Side-chain changes in a nanobody against a ribonuclease P protein

The target was the ribonuclease P protein component from the Parcubacteria group.

Target sequence: MLNAINRLTKKRDIQAVFKKGRWQDAPFLTIKFLLSQGHASRFCFSISNKVSKLAIKRNLIKRRLRHAIRELLPQIKIGYDVVAIVKPEIIKASYQEIEQALEQALRQAGLLSC

Starting nanobody, numbered sequentially along the chain like the target: QVQLQESGGGLVQPGGSLRLSCAASGSILGFRLTGWYRQPPGKQREWVATIYTSGSIYYADSVKGRFAISRDNAKNTVYLQMNDLKPEDTAVYYCNALRSLSSSWGQGTQVTVSS

A model of the two together, with the target as the first chain:
């Protein structure tokens, strides 16, 4: 599970990412990101009914994304607010493909240290 | 560390086609994914297409239906077939590969679409 310090939850903060943030397109998802004043980077996953109408599937996708972020966290730069907007194609993807797409999106956005 | 070299760029008229090649110095069987990116003049680099080890393929919305990514494992080469080219496709095109420990980039190839 993703620790509370790494969760982006406040509506005002999420709206700021959409209004002011940069974006990076990728397979399965688009990330929007904004440099914040905090020490920890925070993540929000946006998964709509267009991706799946089944809550059990949407929850599985959220768990896979949170697990992938947790494994990448040592490499992720501090101070960013990140919203991952999930695309319908993710339904057909393996966990490995999801994790690799997220890693490359963060790397391309300049959010990884190495 | 694997080296990547792009080729096949050039000047082409709108509606034309080009095929880009990304040659690897070693086996591409170890790549988790390979992708194409492009940097238009004065803009940041943007994602174009990705092919995974599994063979799964994905495209940016702006190129769907016009571009096709493929690979030839025997030649250690990944291709980008670009059809129906438009002036907004003008960019330096880069290939990128993700391995278990690292990501590698080529030096880029220029594509110019101009009448």
């Amino acid at each position: 599970m993703l620790n509370a310090i790494n969760r982006l939850t406040k509506k005002r903060d999420i709206q700021a990412v959409f209004k002011k943030g940069r974006w990076q397109d990728a397979p399965f998802l688009t990330i929007k990101f904004l440099l914040s004043q905090g020490h920890a980077s925070r993540f929000c996953f946006s998964i709509s009914n267009k991706v799946s109408k089944l809550a059990i599937k949407r929850n599985l996708i959220k768990r896979r994304l949170r697990h992938a972020i947790r494994e990448l966290l040592p490499q992720i730069k501090i101070g960013y607010d990140v919203v991952a907007i999930v695309k319908p194609e993710i339904i057909k993807a393996s966990y490995q493909e999801i994790e690799q797409a997220l890693e490359q999106a963060l790397r391309q956005a300049g959010l990884l240290s190495c | 560390q694997v080296q990547l070299q792009e080729s096949g760029g050039g000047l082409v008229q709108p509606g034309g086609s080009l095929r880009l090649s990304c040659a690897a110095s070693g086996s591409i069987l170890g790549f988790r994914l390979t992708g194409w990116y492009r940097q238009p003049p004065g803009k940041q680099r943007e994602w174009v297409a990705t092919i995974y080890t599994s063979g799964s393929i994905y495209y940016a919305d702006s190129v769907k239906g016009r571009f096709a990514i493929s690979r030839d494992n025997a030649k250690n080469t990944v291709y980008l077939q670009m059809n129906d080219l438009k002036p907004e496709d003008t960019a330096v095109y880069y290939c990128n590969a993700l391995r278990s420990l690292s990501s590698s980039w080529g030096q880029g190839t220029q594509v110019t679409v101009s009448s």

Every structure and outcome here was predicted by computer, and none was tested experimentally.

Round 1 combined R32N, L33F, S56A and Y58N, and predicted affinity was far lower. In the starting design, which served as the first baseline, CDR1 residue R32 formed salt bridges with target E99 and E103, while L33 lay against target Q100 and Q104. In CDR2, S56 hydrogen-bonded to target E97, and Y58 rested on target P27, F28 and E89. The variant could not be placed reliably. Losing a charge, a hydroxyl and a ring together may have been too much, but no one change could be blamed.

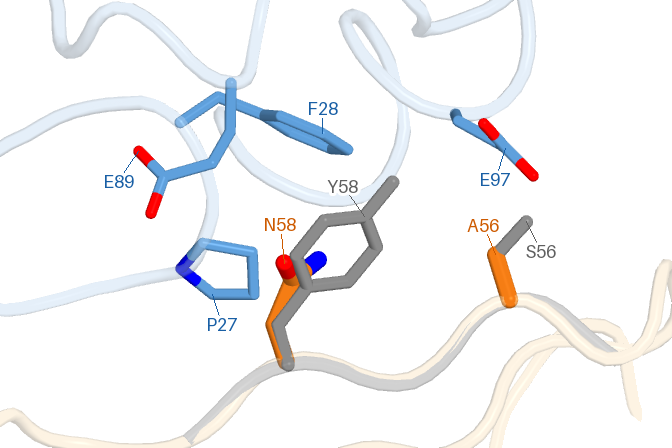
Y58N and S56A overlaid on the baseline pose near target P27, F28, E89 and E97, with old side chains gray, new ones orange and target residues blue. The close-ups each come from a single predicted structure, whose polar contacts are dashed; the discussion ignores those that don't recur across predictions.

Round 2 tried S56G alone, and the predicted effect was neutral. Glycine lacked the hydroxyl that had bonded to target E97 and only grazed that residue. The bond seemed dispensable, perhaps because binder Y52 and S54 also engaged E97. Serine was kept.

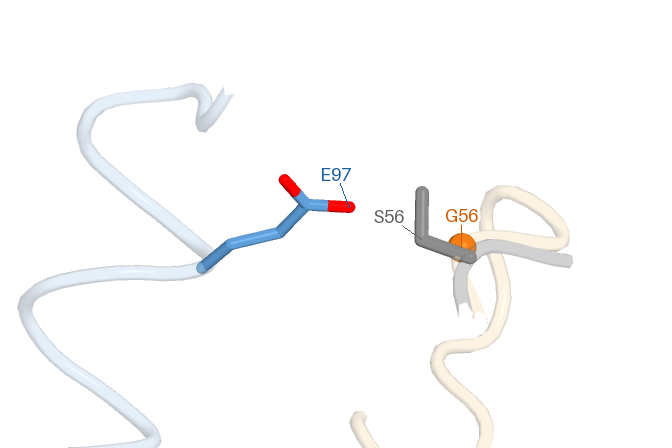
S56G beside target E97.

In round 3, Y58M left predicted affinity about where it was. Methionine covered the same target residues as tyrosine: P27, F28 and E89. A flexible nonpolar chain could apparently stand in for the ring here, though with no advantage, so tyrosine stayed.

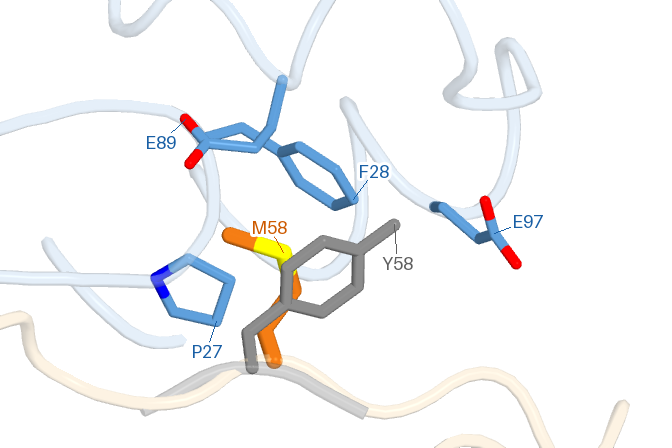
Y58M with target P27, F28, E89 and E97.

Round 4 made S54K in CDR2, which was predicted to bind about as well as the baseline. Serine had hydrogen-bonded to target E97. Lysine might have paired with that acid, yet it made no lasting contact with the target. Neither the old bond nor the new charge appeared to count for much, and the change was dropped.

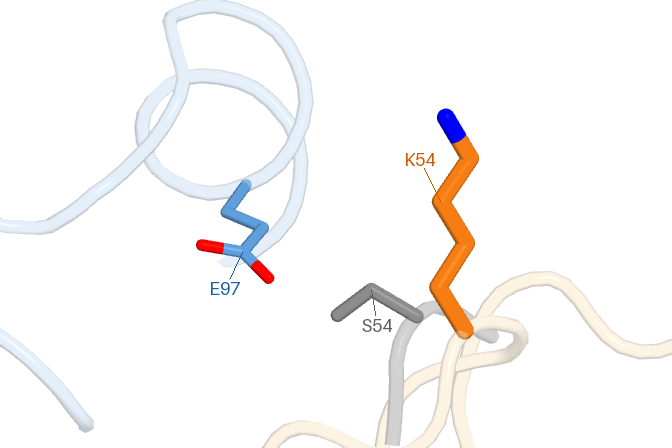
S54K near target E97.

Round 5 paired L33E with Y58D and gave a large predicted loss. With no dependable pose, the new contacts were unknown. Both changes put an acid where an uncharged residue had lain against the target, position 33 near target E103 and position 58 near target E89 and E97. Repulsion was a plausible cause, as was lost packing, and the pair was discarded.

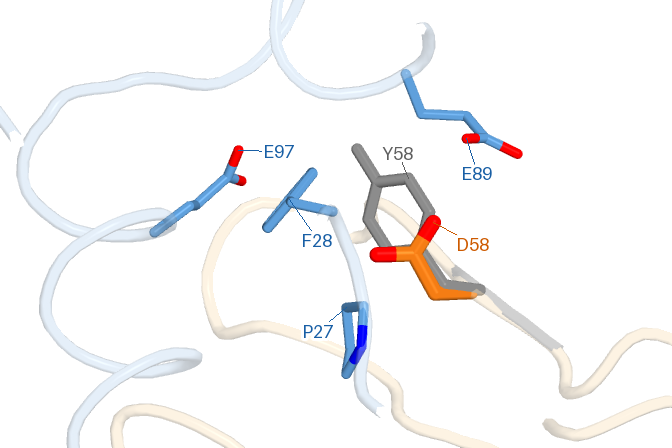
Y58D superimposed on the baseline pose, with target P27, F28, E89 and E97.

Round 6 introduced S103R in CDR3, and the variant was expected to be a much weaker binder. The serine had only brushed target Q104 and R107, yet replacing it left the complex without a trustworthy pose. A long, positive side chain may have crowded this spot or been repelled by target R107. Serine was retained.

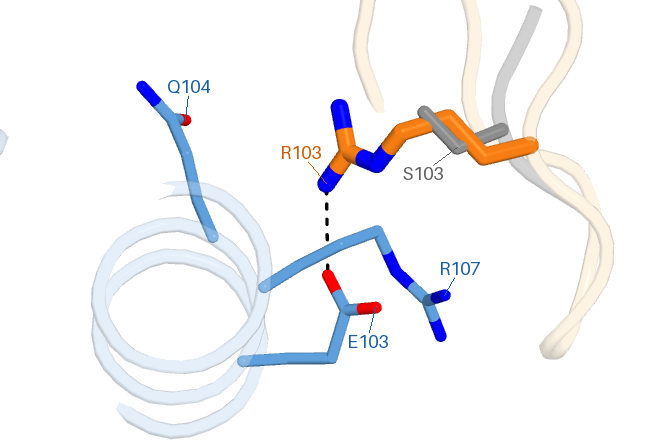
S103R near target E103, Q104 and R107.

Round 7 brought together R32S, S56Y, Y58Q and N96Y, and the predicted effect was strongly negative. The set removed the salt bridges of binder R32 and the ring of Y58. It also put bulky tyrosines in place of two small hydrogen-bonding residues, S56 at target E97 and CDR3 residue N96 at target Q104. The pose was too uncertain to separate lost contacts from crowding, and none of these changes was kept.

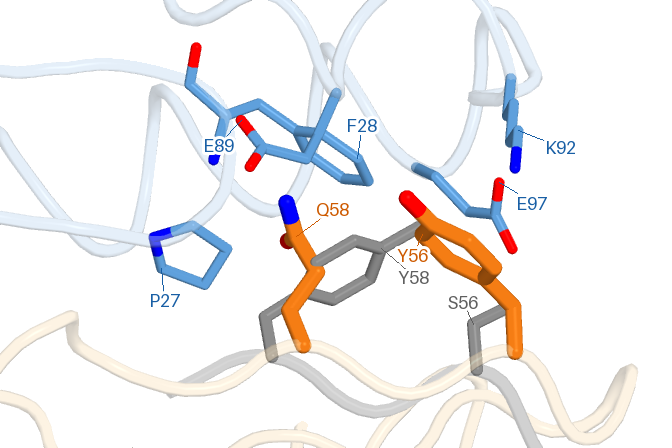
Y58Q and S56Y with target P27, F28, E89, K92 and E97.

In round 8, L33S with Y58R was predicted to bind far worse. Serine offered much less surface than leucine to target Q100 and Q104. Arginine brought a charge complementary to target E89, but also placed it by the nonpolar P27 and F28 and near target K92. No reliable pose emerged to show which mattered, and the baseline stood.

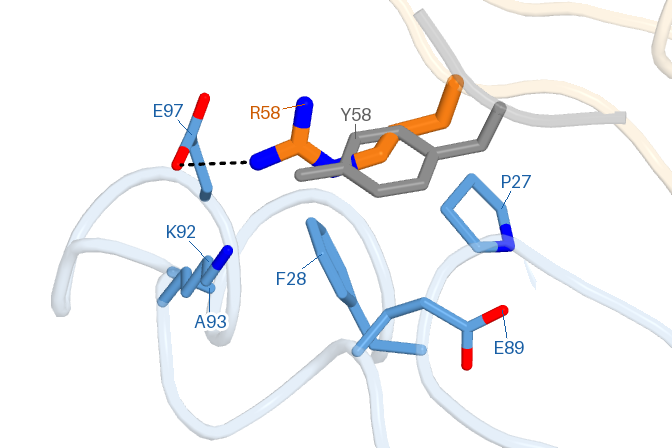
Y58R among target P27, F28, E89, K92, A93 and E97.

Round 9 tested L33N alone and produced a large predicted gain. Leucine had simply leaned on target Q100 and Q104, whereas asparagine hydrogen-bonded to both. Its amide can donate and accept hydrogen bonds, a natural match for glutamines.

The wider interface shifted too. In the binder framework, Y37 gained a hydrogen bond to target Q108, Q44 met target W23, and the W47 backbone bonded to target D25. In CDR2, Y52 lost its bond to the target E97 backbone, S54 lost its bond to E97, and Y58 left target P27. The benefit may therefore have come partly from a reseating of the whole nanobody. This variant became the baseline.

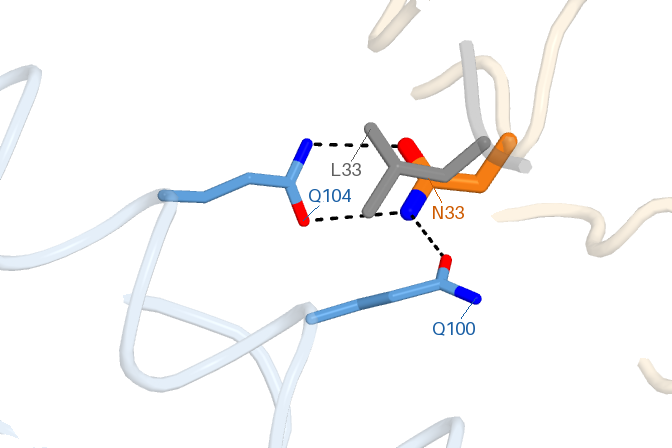
L33N with target Q100 and Q104.

Round 10 applied R32H, S56D, Y59P and S103R, and predicted affinity fell sharply. Histidine, mostly neutral, was a poor substitute for an arginine paired with target E99 and E103, and aspartate put an acid beside target E97. Binder Y59 had no persistent target contact, but proline could have distorted its strand. The pose was unreliable, and S103R, already a large predicted loss alone, might have been enough to explain that. The set was dropped.

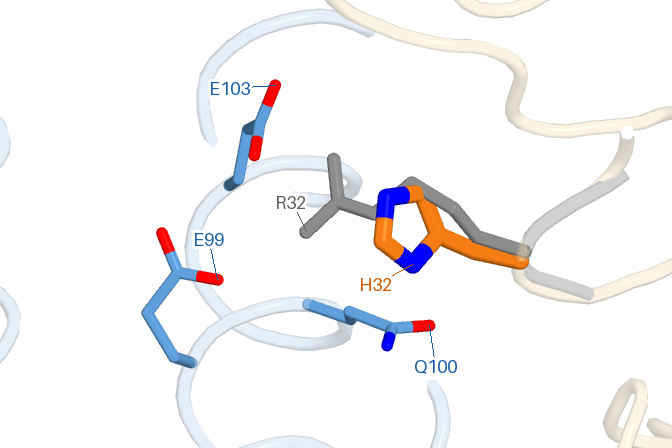
R32H laid over the baseline pose, with target E99, Q100 and E103.

Round 11 altered CDR2 with T50Y, S54P, Y58N and Y59W, for a large predicted loss. Binder T50 and S54 had been in slight contact with target P27 and E97, respectively, and Y59 had no regular partner. Y58 by now lay against target F28 and E97 and hydrogen-bonded to the latter. The variant had no credible pose. Shortening position 58, adding bulk at 50 or 59, or constraining the loop with proline could each have contributed. Nothing was carried forward.

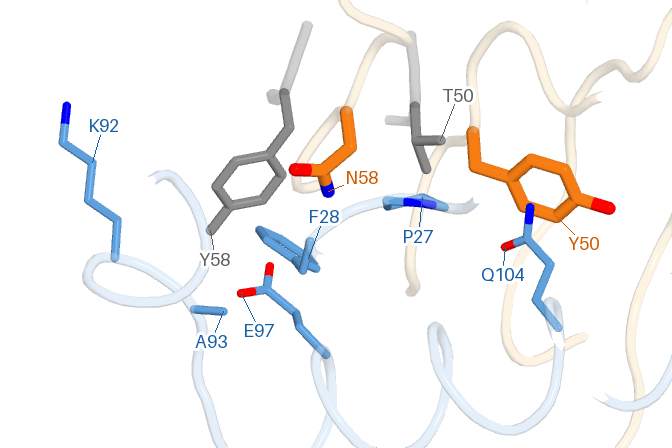
Y58N and T50Y near target P27, F28, K92, A93, E97 and Q104.

In round 12, R32K with S102G was expected to be a stronger binder. Lysine kept arginine's salt bridge to target E103 and its contact with Q100 while giving up E99, which suggested that one acidic partner was enough. In CDR3, G102 lightly touched target R107, where serine had made no consistent contact, and L98 regained its packing against target E103. The credit could not be divided between the two changes, and both entered the baseline.

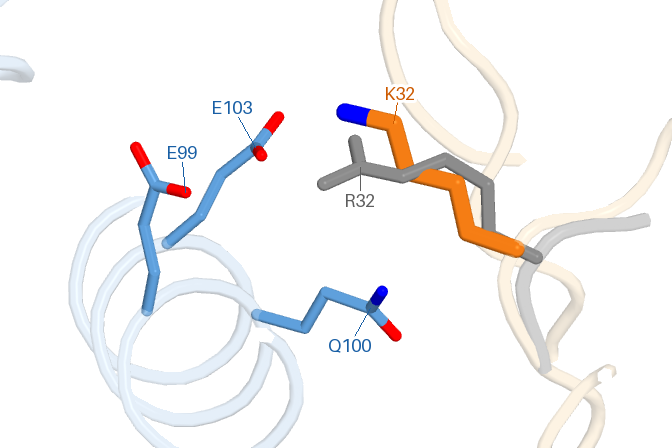
R32K with target E99, Q100 and E103.

Round 13 combined K32I and L98F, and the variant was predicted to bind much worse. Isoleucine still lay against target Q100 but could not form the salt bridge to E103. Phenylalanine at 98 touched target E103 and Q104 but lost leucine's contact with Q100. Hydrogen bonds also disappeared from binder N33 to target Q100, from Q44 to target W23, and from the W47 backbone to target D25. CDR2 recovered some starting contacts, with S54 bonding to target E97 and Y58 reaching target P27 and E89. The missing charge or the bulkier ring may have undone the newer seating, and both changes were rejected.

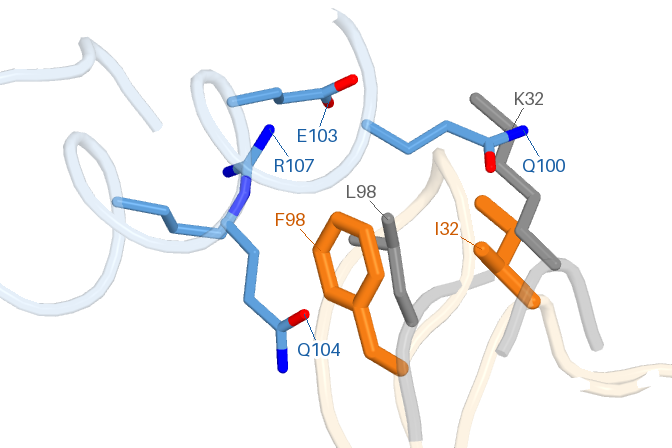
L98F and K32I with target Q100, E103, Q104 and R107.

Round 14 tried Y52R, S54A, S56R and L98I, and predicted affinity was much lower. Binder Y52 had lain across target F28, E97 and Q100, with S54 skimming E97 and S56 bonded to it, while L98 had covered target Q100, E103 and Q104. Two arginines near E97 might have supplied salt bridges, but no convincing pose was found. The lost ring, adjacent positive charges or isoleucine's different branching were all possible causes. The baseline was unchanged.

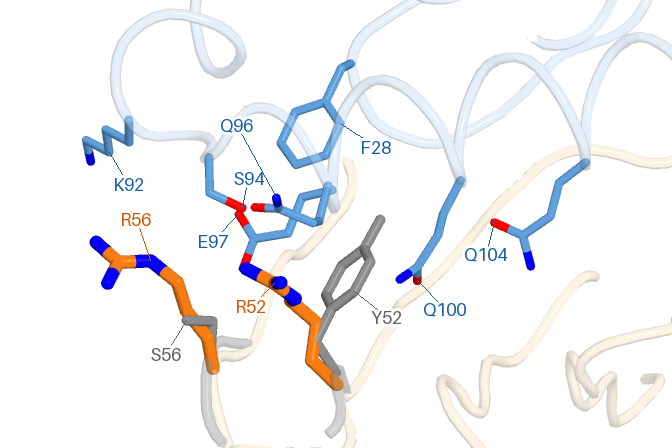
Y52R and S56R placed on the baseline pose near target F28, K92, E97 and Q100.

Round 15 made Y52F, R99Y, L101G and S103G, and the predicted effect was positive. Phenylalanine kept tyrosine's contacts with target F28, E97 and Q100, suggesting that the ring mattered more than the hydroxyl. In CDR3, position 99 had no stable target contact before or after, G101 newly grazed target R107, and G103 brushed it as serine had. Binder T50 settled against target P27 and N96 gained a hydrogen bond to target Q108, although N33 lost its bond to target Q100. The glycines may have let the loop fit more easily, but no change was tested alone. All four joined the baseline.

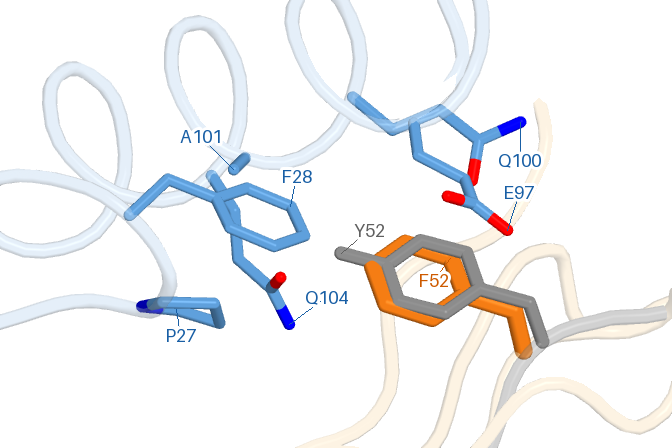
Y52F with target P27, F28, E97, Q100, A101 and Q104.

Round 16 paired Y58W with G102E and gave a predicted loss. Tryptophan stayed on target F28 and reached E89, K92 and A93, but gave up tyrosine's packing and hydrogen bond at E97. Glutamate at 102 made only glancing contact with target R107, as glycine had, and formed no salt bridge, although the binder G101 backbone gained a bond to R107. Leaving E97 or stiffening CDR3 may have outweighed the new contacts. Neither change was kept.

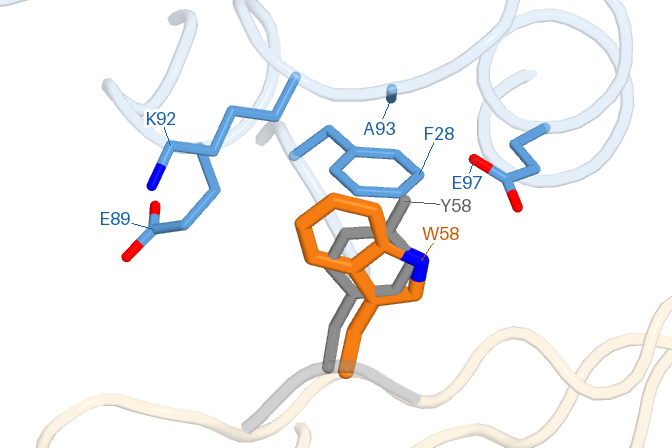
Y58W with target F28, E89, K92, A93 and E97.

In round 17, N33M left predicted affinity essentially unchanged. Methionine traded asparagine's hydrogen bond to target Q104 for packing against target P27, Q100, A101 and Q104. Binder Y37 picked up a bond to Q104, and F52 lost touch with target Q100. These exchanges apparently balanced, so a polar residue was not essential at 33. Asparagine stayed.

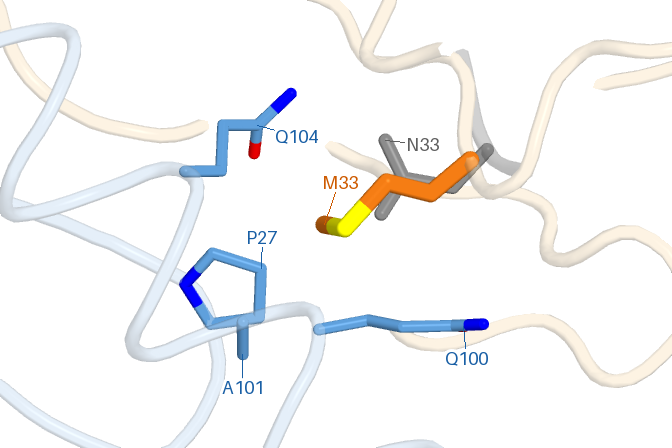
N33M with target P27, Q100, A101 and Q104.

The best design was the round 15 baseline, carrying R32K, L33N, Y52F, R99Y, L101G, S102G and S103G. It had a confidently modelled interface and was predicted to bind far better than the starting nanobody.

Final sequence: QVQLQESGGGLVQPGGSLRLSCAASGSILGFKNTGWYRQPPGKQREWVATIFTSGSIYYADSVKGRFAISRDNAKNTVYLQMNDLKPEDTAVYYCNALYSGGGSWGQGTQVTVSS

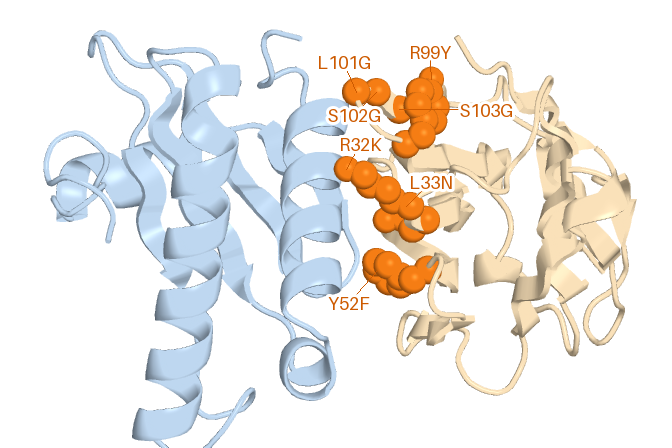
The final complex, with the target pale blue, the binder pale orange and side chains that differ from the start as orange spheres.

Along the target helix from E97 to Q108, the predictions favored a positive residue at binder position 32 to pair with target E103, and asparagine or methionine at 33 facing Q104. The best design also had N96 bonded to target Q104 and Q108, L98 against Q100, E103 and Q104, and framework Y37 and W105 at Q108. Across target residues 23 to 28, it used framework Q44 at W23, W47 along D25 to P27, and T50 at P27. Beside target F28, the favored residues were an aromatic at binder 52 and tyrosine at 58, where methionine was tolerated in the starting design. The serine bonds from 54 and 56 to target E97 looked individually optional, and small residues at binder 101 to 103 suited the area by target R107.

The predictions argued most directly against arginine at binder 103. With less certainty, because they came in combinations, they disfavored losing the charge at 32, short polar or charged residues at 58, extra bulk at 50, 96 or 98, and acids facing the target's glutamates. Binder D61 remained close to target E89, a pairing of like charges that no round examined.